Student: The target is elongation factor 1-beta from a Candidatus Bathyarchaeota archaeon: MPAMRRSNYLAMRKMPRLRPTLQMSKVRLHRTIEKIQLTKVLVSIKIFPSDTTTDMNVLKDKVRKTLEGKASIYKYEEEPVAFGLVALIAHVLVPEEVQGRMDEVEDLLKQTDGVSEVQVMVSRRIA

The starting nanobody, numbered sequentially, is: QVQLVETGGGLVQAGGSLRLSCAASGNNIHVDVMGWYRQAPGKQRELVAAISFSGTTDYADSVQGRFTISRDNAKNAVYLQMNSLTPEDTAVYFCNANIFLFDEEITREEYWGQGTQVTVSS

This is the structural model for those sequences.
């Protein structure tokens, strides 16, 4: 059988599994990793713009800047709420290792220019 | 496609300083725990320092007080400031990150940089 082509290695290659063995550091690493890998929260937040003329791309940019360094937005959706008003749904990963981070995220969004109200729709903890 | 890009290695005199940088690139990701490992010739790879998304840090005993890990979440970057270097710090340094991928489902994967050589001469 001919050997596999080298190009297939690059396209299909996944980083090899590495097993750092640090006996003394392993004990400290294990405890630290458990601490800093605390629960993450997936949350869907409905964001109501202040008026019906809001440009959704501008609002998305403001929301992104507001949450920068605090949480990660992985998806947006738009939902018609009433004639002329469209709400922005932001799906966000919130690290819970800082106590109160979810409350902080919600408060920051409420204070964002062009936002009248926010509503947490769904939340789910993940590892 | 996610990549970790490392910079900052090189040759330095004992007592000197170096700063390593690593940035994660990719779309639709959350970069969680980041860190630095090192491997000297003939030795096992060891943790040097780790930092959580929120800035909680841990250091190997051998570098405590001399090395400082930090991160910039806006850039998905991690840095290692290495001061008071000694020849015992000579190793290949690897960036490491746990990254959540936002696809149809959310998955967590571990990524490694290519490694950057640090050489400390006496």

Tutor: All the structures and binding effects we discuss are computed predictions, not laboratory measurements.

Student: The first candidate has S52Y, T56M and R108V. In CDR2, S52 and T56 rest against target I36, while R108 in CDR3 grazes target Q37 and A127. What happens?

Tutor: The trio is predicted to impair binding greatly. No reliable pose emerges, though two larger side chains may crowd target I36.

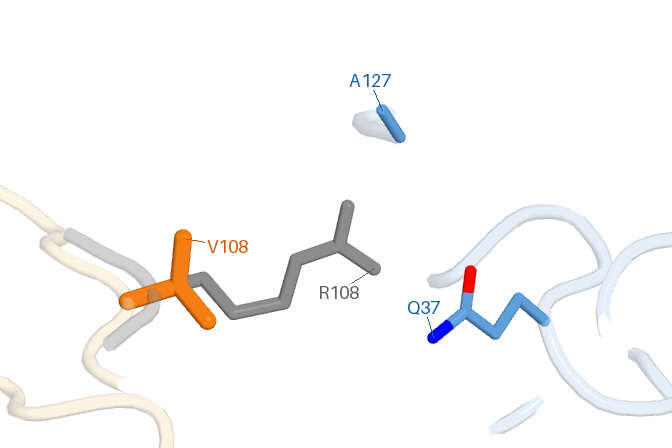
R108V, overlaid on the parent's pose near Q37 and A127, with the old side chain gray, the new one orange and target residues blue. Throughout, dashed lines are the polar contacts of just the one model drawn; the discussion ignores those that don't recur across predictions.

Student: What about S54H with F100P? S54 brushes target V98 and R101, and F100 lies against target K40 and L93.

Tutor: Again, the changes are predicted to impair binding severely, leaving the pose uncertain. Proline removes an aromatic ring and constrains the backbone, which might distort CDR3.

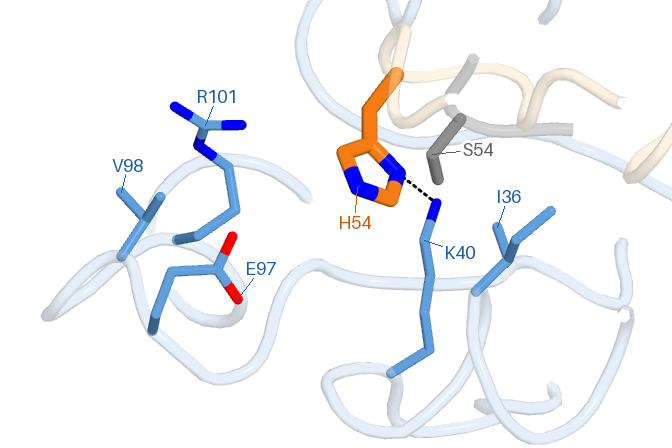
S54H near target E97, V98 and R101.

Student: Next come V33T and I106L. V33 in CDR1 touches target I36, and I106 in CDR3 touches target L42 and Y74.

Tutor: This pair is predicted to improve binding and becomes the parent. In a shifted pose, T33 contacts target I33 and I36 and hydrogen-bonds to Q37, while L106 meets target Y74 and I126. Framework Y37 and L47 also reach target I33 and R31, respectively. Threonine probably suits this partly polar spot by adding a hydroxyl while keeping valine's shape.

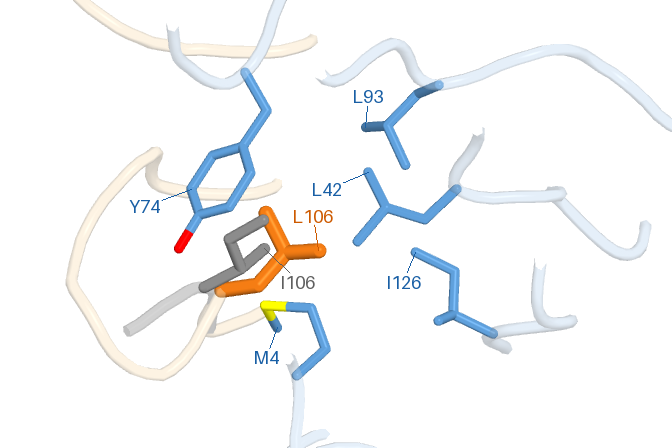
I106L, with the old binder overlaid on the new pose, near target L42, Y74 and I126.

Student: And D58W with F102L? D58 forms salt bridges with target R31 and K35, and F102 sits against target I73, Y74 and L93.

Tutor: They are predicted to impair binding sharply. W58 touches only target I36, and L102 only target Y74. Losing both the charge pairing and the ring's broad coverage may explain it.

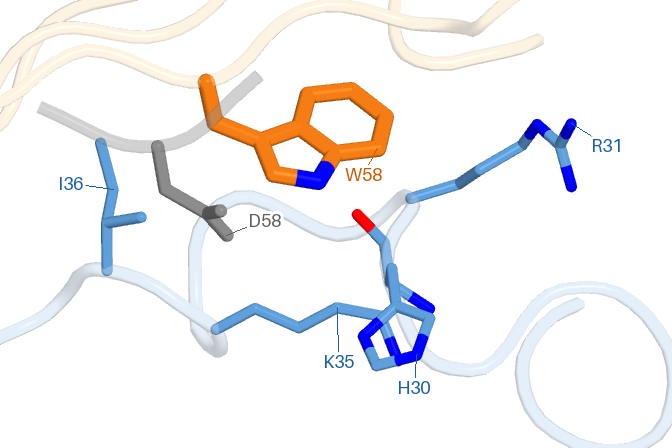
D58W near target R31, K35 and I36.

Student: Suppose we make A97G and R108Q in CDR3. A97 hardly reaches target I33, and R108 now forms a salt bridge with target E34.

Tutor: That is predicted to impair binding. G97 has no stable contact, Q108 loses the bridge, and binder Y37 stops packing against target I33. Glycine may also loosen the loop's base.

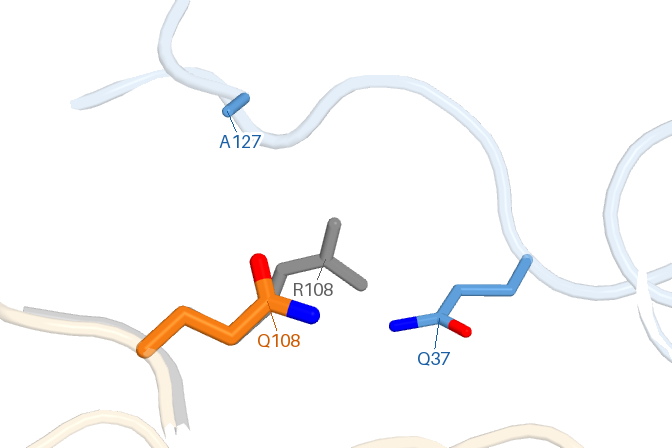
R108Q, with the old binder overlaid on the new pose, near target Q37 and A127.

Student: How about S54T, Y59P and R108K? S54 hydrogen-bonds to target E97, Y59 skims target R31, and R108 pairs with target E34.

Tutor: Together they are predicted to impair binding. T54 keeps its hydrogen bond and adds target P95 and V98, but K108 loses the salt bridge despite retaining its charge. P59 still only skims the target and might disturb its own strand.

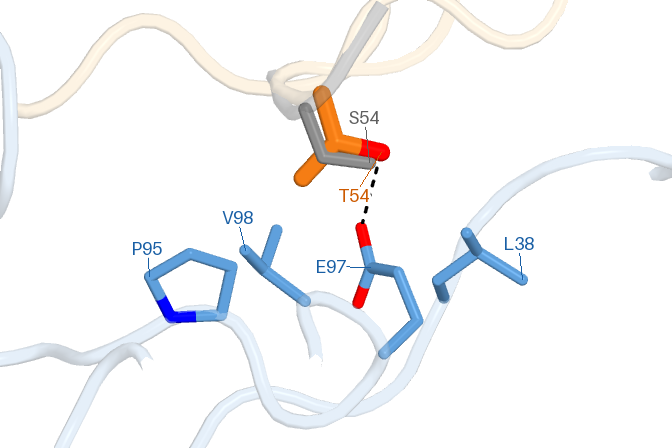
S54T near target P95, E97 and V98.

Student: Now T33Q, N98Y and L106R. T33 and N98 both hydrogen-bond to target Q37, and L106 rests on target Y74 and I126.

Tutor: This candidate is predicted to impair binding greatly, with no dependable pose. All three side chains grow, and arginine brings charge to a hydrophobic patch, so several causes are plausible.

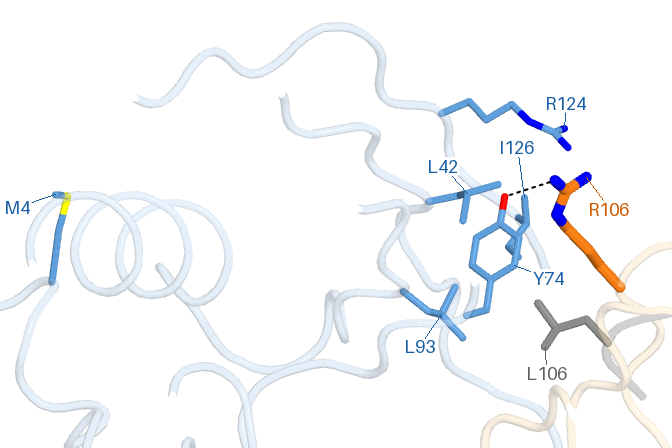
L106R near target Y74, R124 and I126.

Student: What do M34F and F53Y do? M34 is at the fringe of target I33, while F53 lies on target G69 and K70.

Tutor: They are predicted to impair binding. Y53 hydrogen-bonds to the backbone of target A71, but binder T33 and Y37 lose target I33. Position 34 usually faces the nanobody core, so a ring there might displace its neighbours.

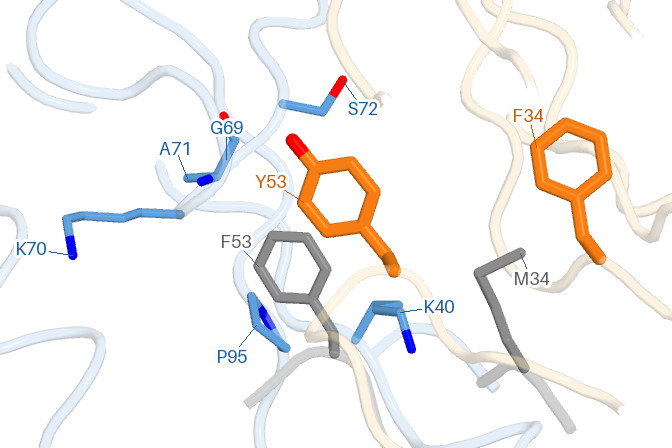
F53Y and M34F, with target G69, K70 and A71.

Student: Then F53L with L106F, replacing the residues against target G69 and K70, and Y74 and I126, respectively?

Tutor: These too are predicted to impair binding. L53 moves to target P95, and F106 adds target L42. However, framework Y37 and L47 lose their contacts, and binder D32 approaches target E97. That meeting of negative charges may offset the extra packing.

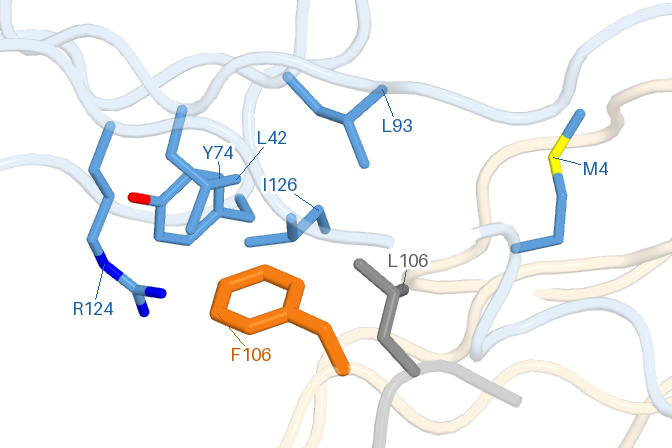
L106F near target L42, Y74 and I126.

Student: Consider I51Q, S54G and F102Y. I51 grazes target I36, S54 hydrogen-bonds to target E97, and F102 covers target I73, Y74 and L93.

Tutor: The combination is predicted to improve binding, so it becomes the parent. Y102 keeps the ring's contacts and adds a hydrogen bond to target S72, a plausible benefit of its hydroxyl. Q51 and G54 make little contact, but S52 takes over bonding to target E97, and T33 bonds to the backbone of target I36. The Y37 and L47 framework contacts lapse, and no single change can take the credit.

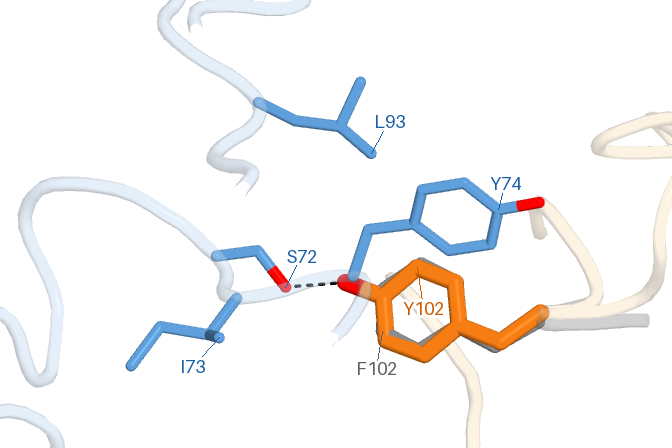
F102Y, with the old binder overlaid on the new pose, near target S72, I73, Y74 and L93.

Student: What of D58W, R108L and E109W? Here D58 pairs with target K35, R108 hydrogen-bonds to the backbone of target A127, and E109 has no stable partner.

Tutor: The set is predicted to impair binding. W58 leans on target K35 and I36, L108 finds target L29, and W109 finds nothing steady. The new packing apparently cannot repay the lost polar contacts, including binder D103's backbone bond to target Y74.

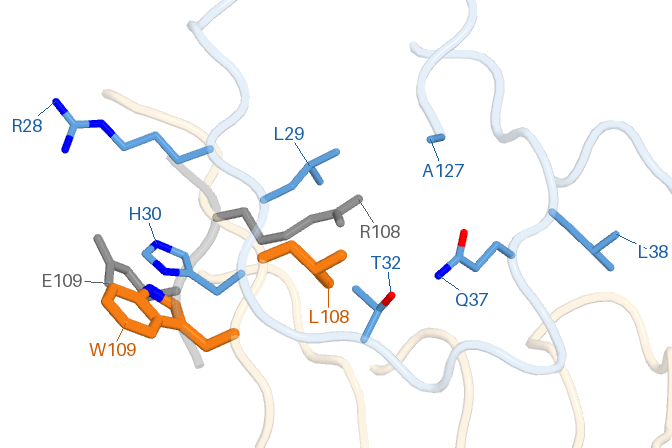
R108L and E109W, with target L29, Q37 and A127.

Student: And F53K with T107N? F53 now touches target K70, A71 and P95, while T107 has no lasting contact.

Tutor: They are predicted to impair binding heavily, and the pose is unresolved. Lysine replaces a ring with positive charge near target K40 and K70, which could be repulsive.

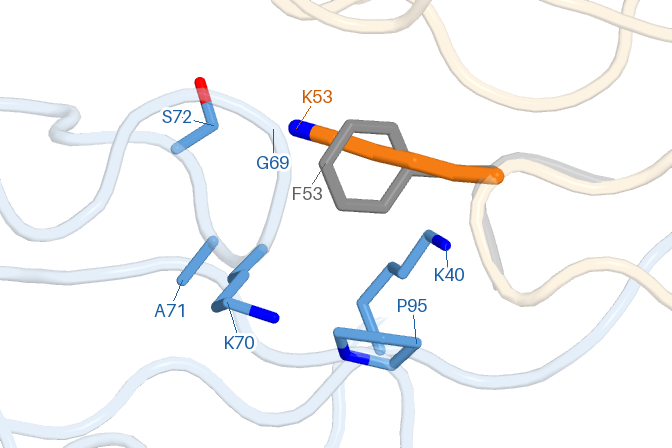
F53K, overlaid on the parent's pose, near target K40, K70 and P95.

Student: Take Q51G and S52K. Q51 only brushes target I36, and S52 hydrogen-bonds to target E97.

Tutor: This pair is predicted to impair binding greatly, without a trustworthy pose. Although lysine complements glutamate in charge, it may be too long here, and glycine could destabilize the strand.

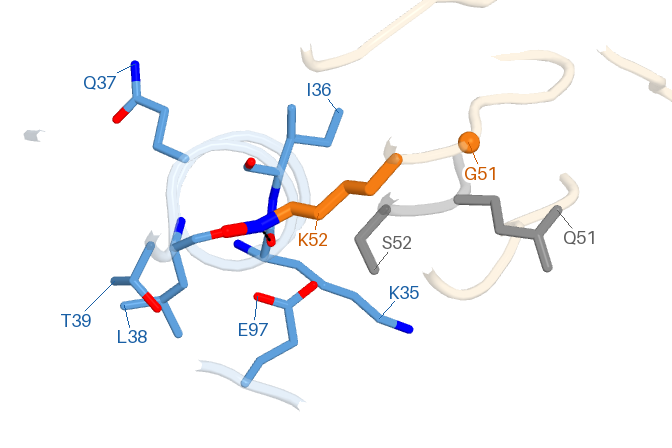
S52K and Q51G, with target I36, L38 and E97.

Student: What about I29T, D32T and L106R? I29 skims target S72, D32 forms a salt bridge with target K40, and L106 contacts target Y74, L93 and I126.

Tutor: The changes are predicted to impair binding severely, and no convincing pose appears. Threonine cannot supply D32's charge. Both L106R candidates fare this way, which casts suspicion on arginine without isolating it.

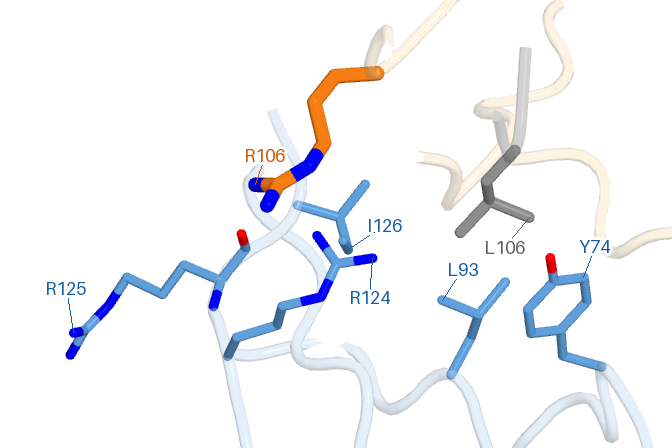
L106R, overlaid on the parent's pose, near target Y74, L93 and I126.

Student: Next are F53W and N98V. F53 rests on target K70, A71 and P95, and N98 just reaches target Q37.

Tutor: These are predicted to improve binding and give us a new parent. W53 spreads across target K40, A71, S72, L93, V94 and P95. Binder V98 and Y37 both pack against target I33, and T56 hydrogen-bonds to target E97. Broader nonpolar coverage at both sites probably outweighs the few polar contacts lost as the pose moves.

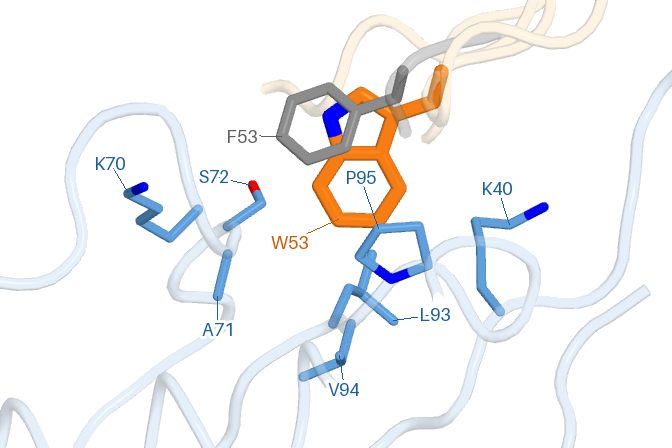
F53W near target K40, A71, L93 and P95.

Student: How do H30S, Q51L and Y102I fare? Binder H30 and Y102 both hydrogen-bond to target S72 and touch L93, while Q51 grazes target I36.

Tutor: They are predicted to impair binding greatly, with no reliable pose. Removing both rings around target S72 and L93 is a likely cause.

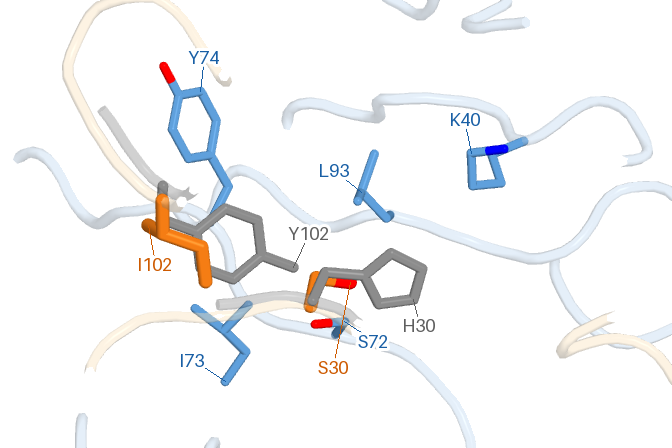
Y102I and H30S, overlaid on the parent's pose, near target S72, Y74 and L93.

Student: And D58Y with F100Y? D58 pairs with target R31 and touches I36, and F100 lies against target K40.

Tutor: They are predicted to leave binding essentially unchanged, so the parent stays. Y58 keeps target I36 but loses the salt bridge. Y100 adds target I126 and a hydrogen bond to the backbone of A127, so gain and loss may cancel.

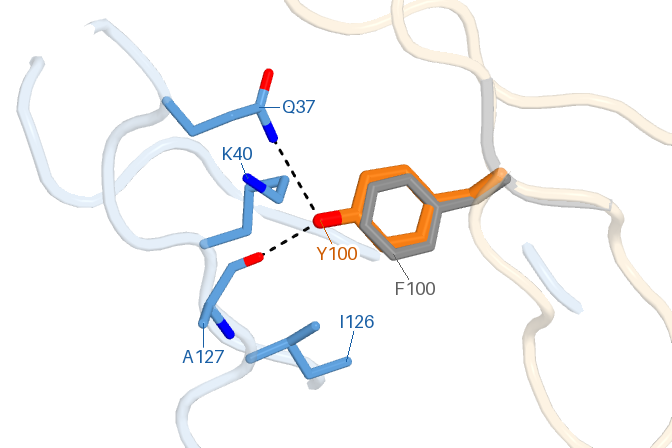
F100Y near target K40, I126 and A127.

Student: What about H30Q and L106V? Binder H30 contacts target S72 and L93, and L106 contacts target Y74 and I126.

Tutor: Both together are predicted to impair binding sharply, leaving the pose in doubt. Glutamine may not reproduce histidine's fit, and valine may be too short.

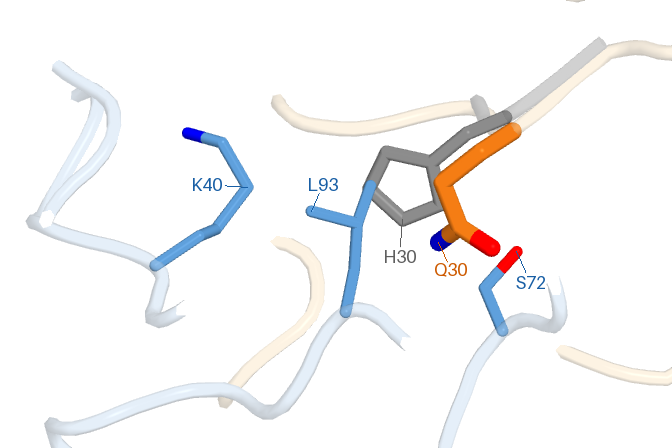
H30Q, overlaid on the parent's pose, near target K40, S72 and L93.

Student: Which design is best overall?

Tutor: The parent carrying V33T, I51Q, F53W, S54G, N98V, F102Y and I106L. It is predicted to bind far better than the start, with a confidently modelled interface: QVQLVETGGGLVQAGGSLRLSCAASGNNIHVDTMGWYRQAPGKQRELVAAQSWGGTTDYADSVQGRFTISRDNAKNAVYLQMNSLTPEDTAVYFCNAVIFLYDEELTREEYWGQGTQVTVSS

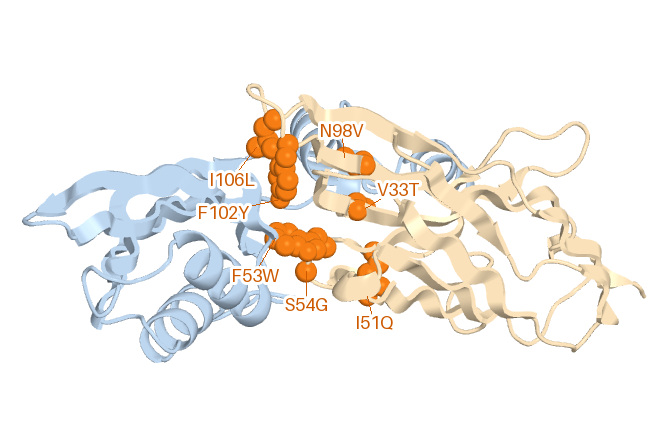
The final complex, with the target pale blue, the binder pale orange and changed side chains as orange spheres.

Student: So what does this target want from a binder?

Tutor: The predictions favor rings around target S72 and L93: binder H30, W53 and Y102, with H30 and Y102 also hydrogen-bonding to S72. Leucine at 106 suits target Y74 and I126, while the backbone at 103 and 104 bonds to Y74. Target K40 is met by a negative charge at 32 and a ring at 100.

Target I33 and I36 favor compact neighbours, binder T33, A50 and V98, with framework Y37 also reaching I33. Small residues at 52, 54 and 56 hydrogen-bond to target E97. Binder D58 pairs with target R31, though that bridge appears replaceable.

The predictions discourage positive charge at 53 or 106, bulk at 52, proline at 59 or 100, and losing the rings at 30 or 102. Every candidate replacing R108 also falls behind. Since the changes always come in groups, these preferences remain inferences.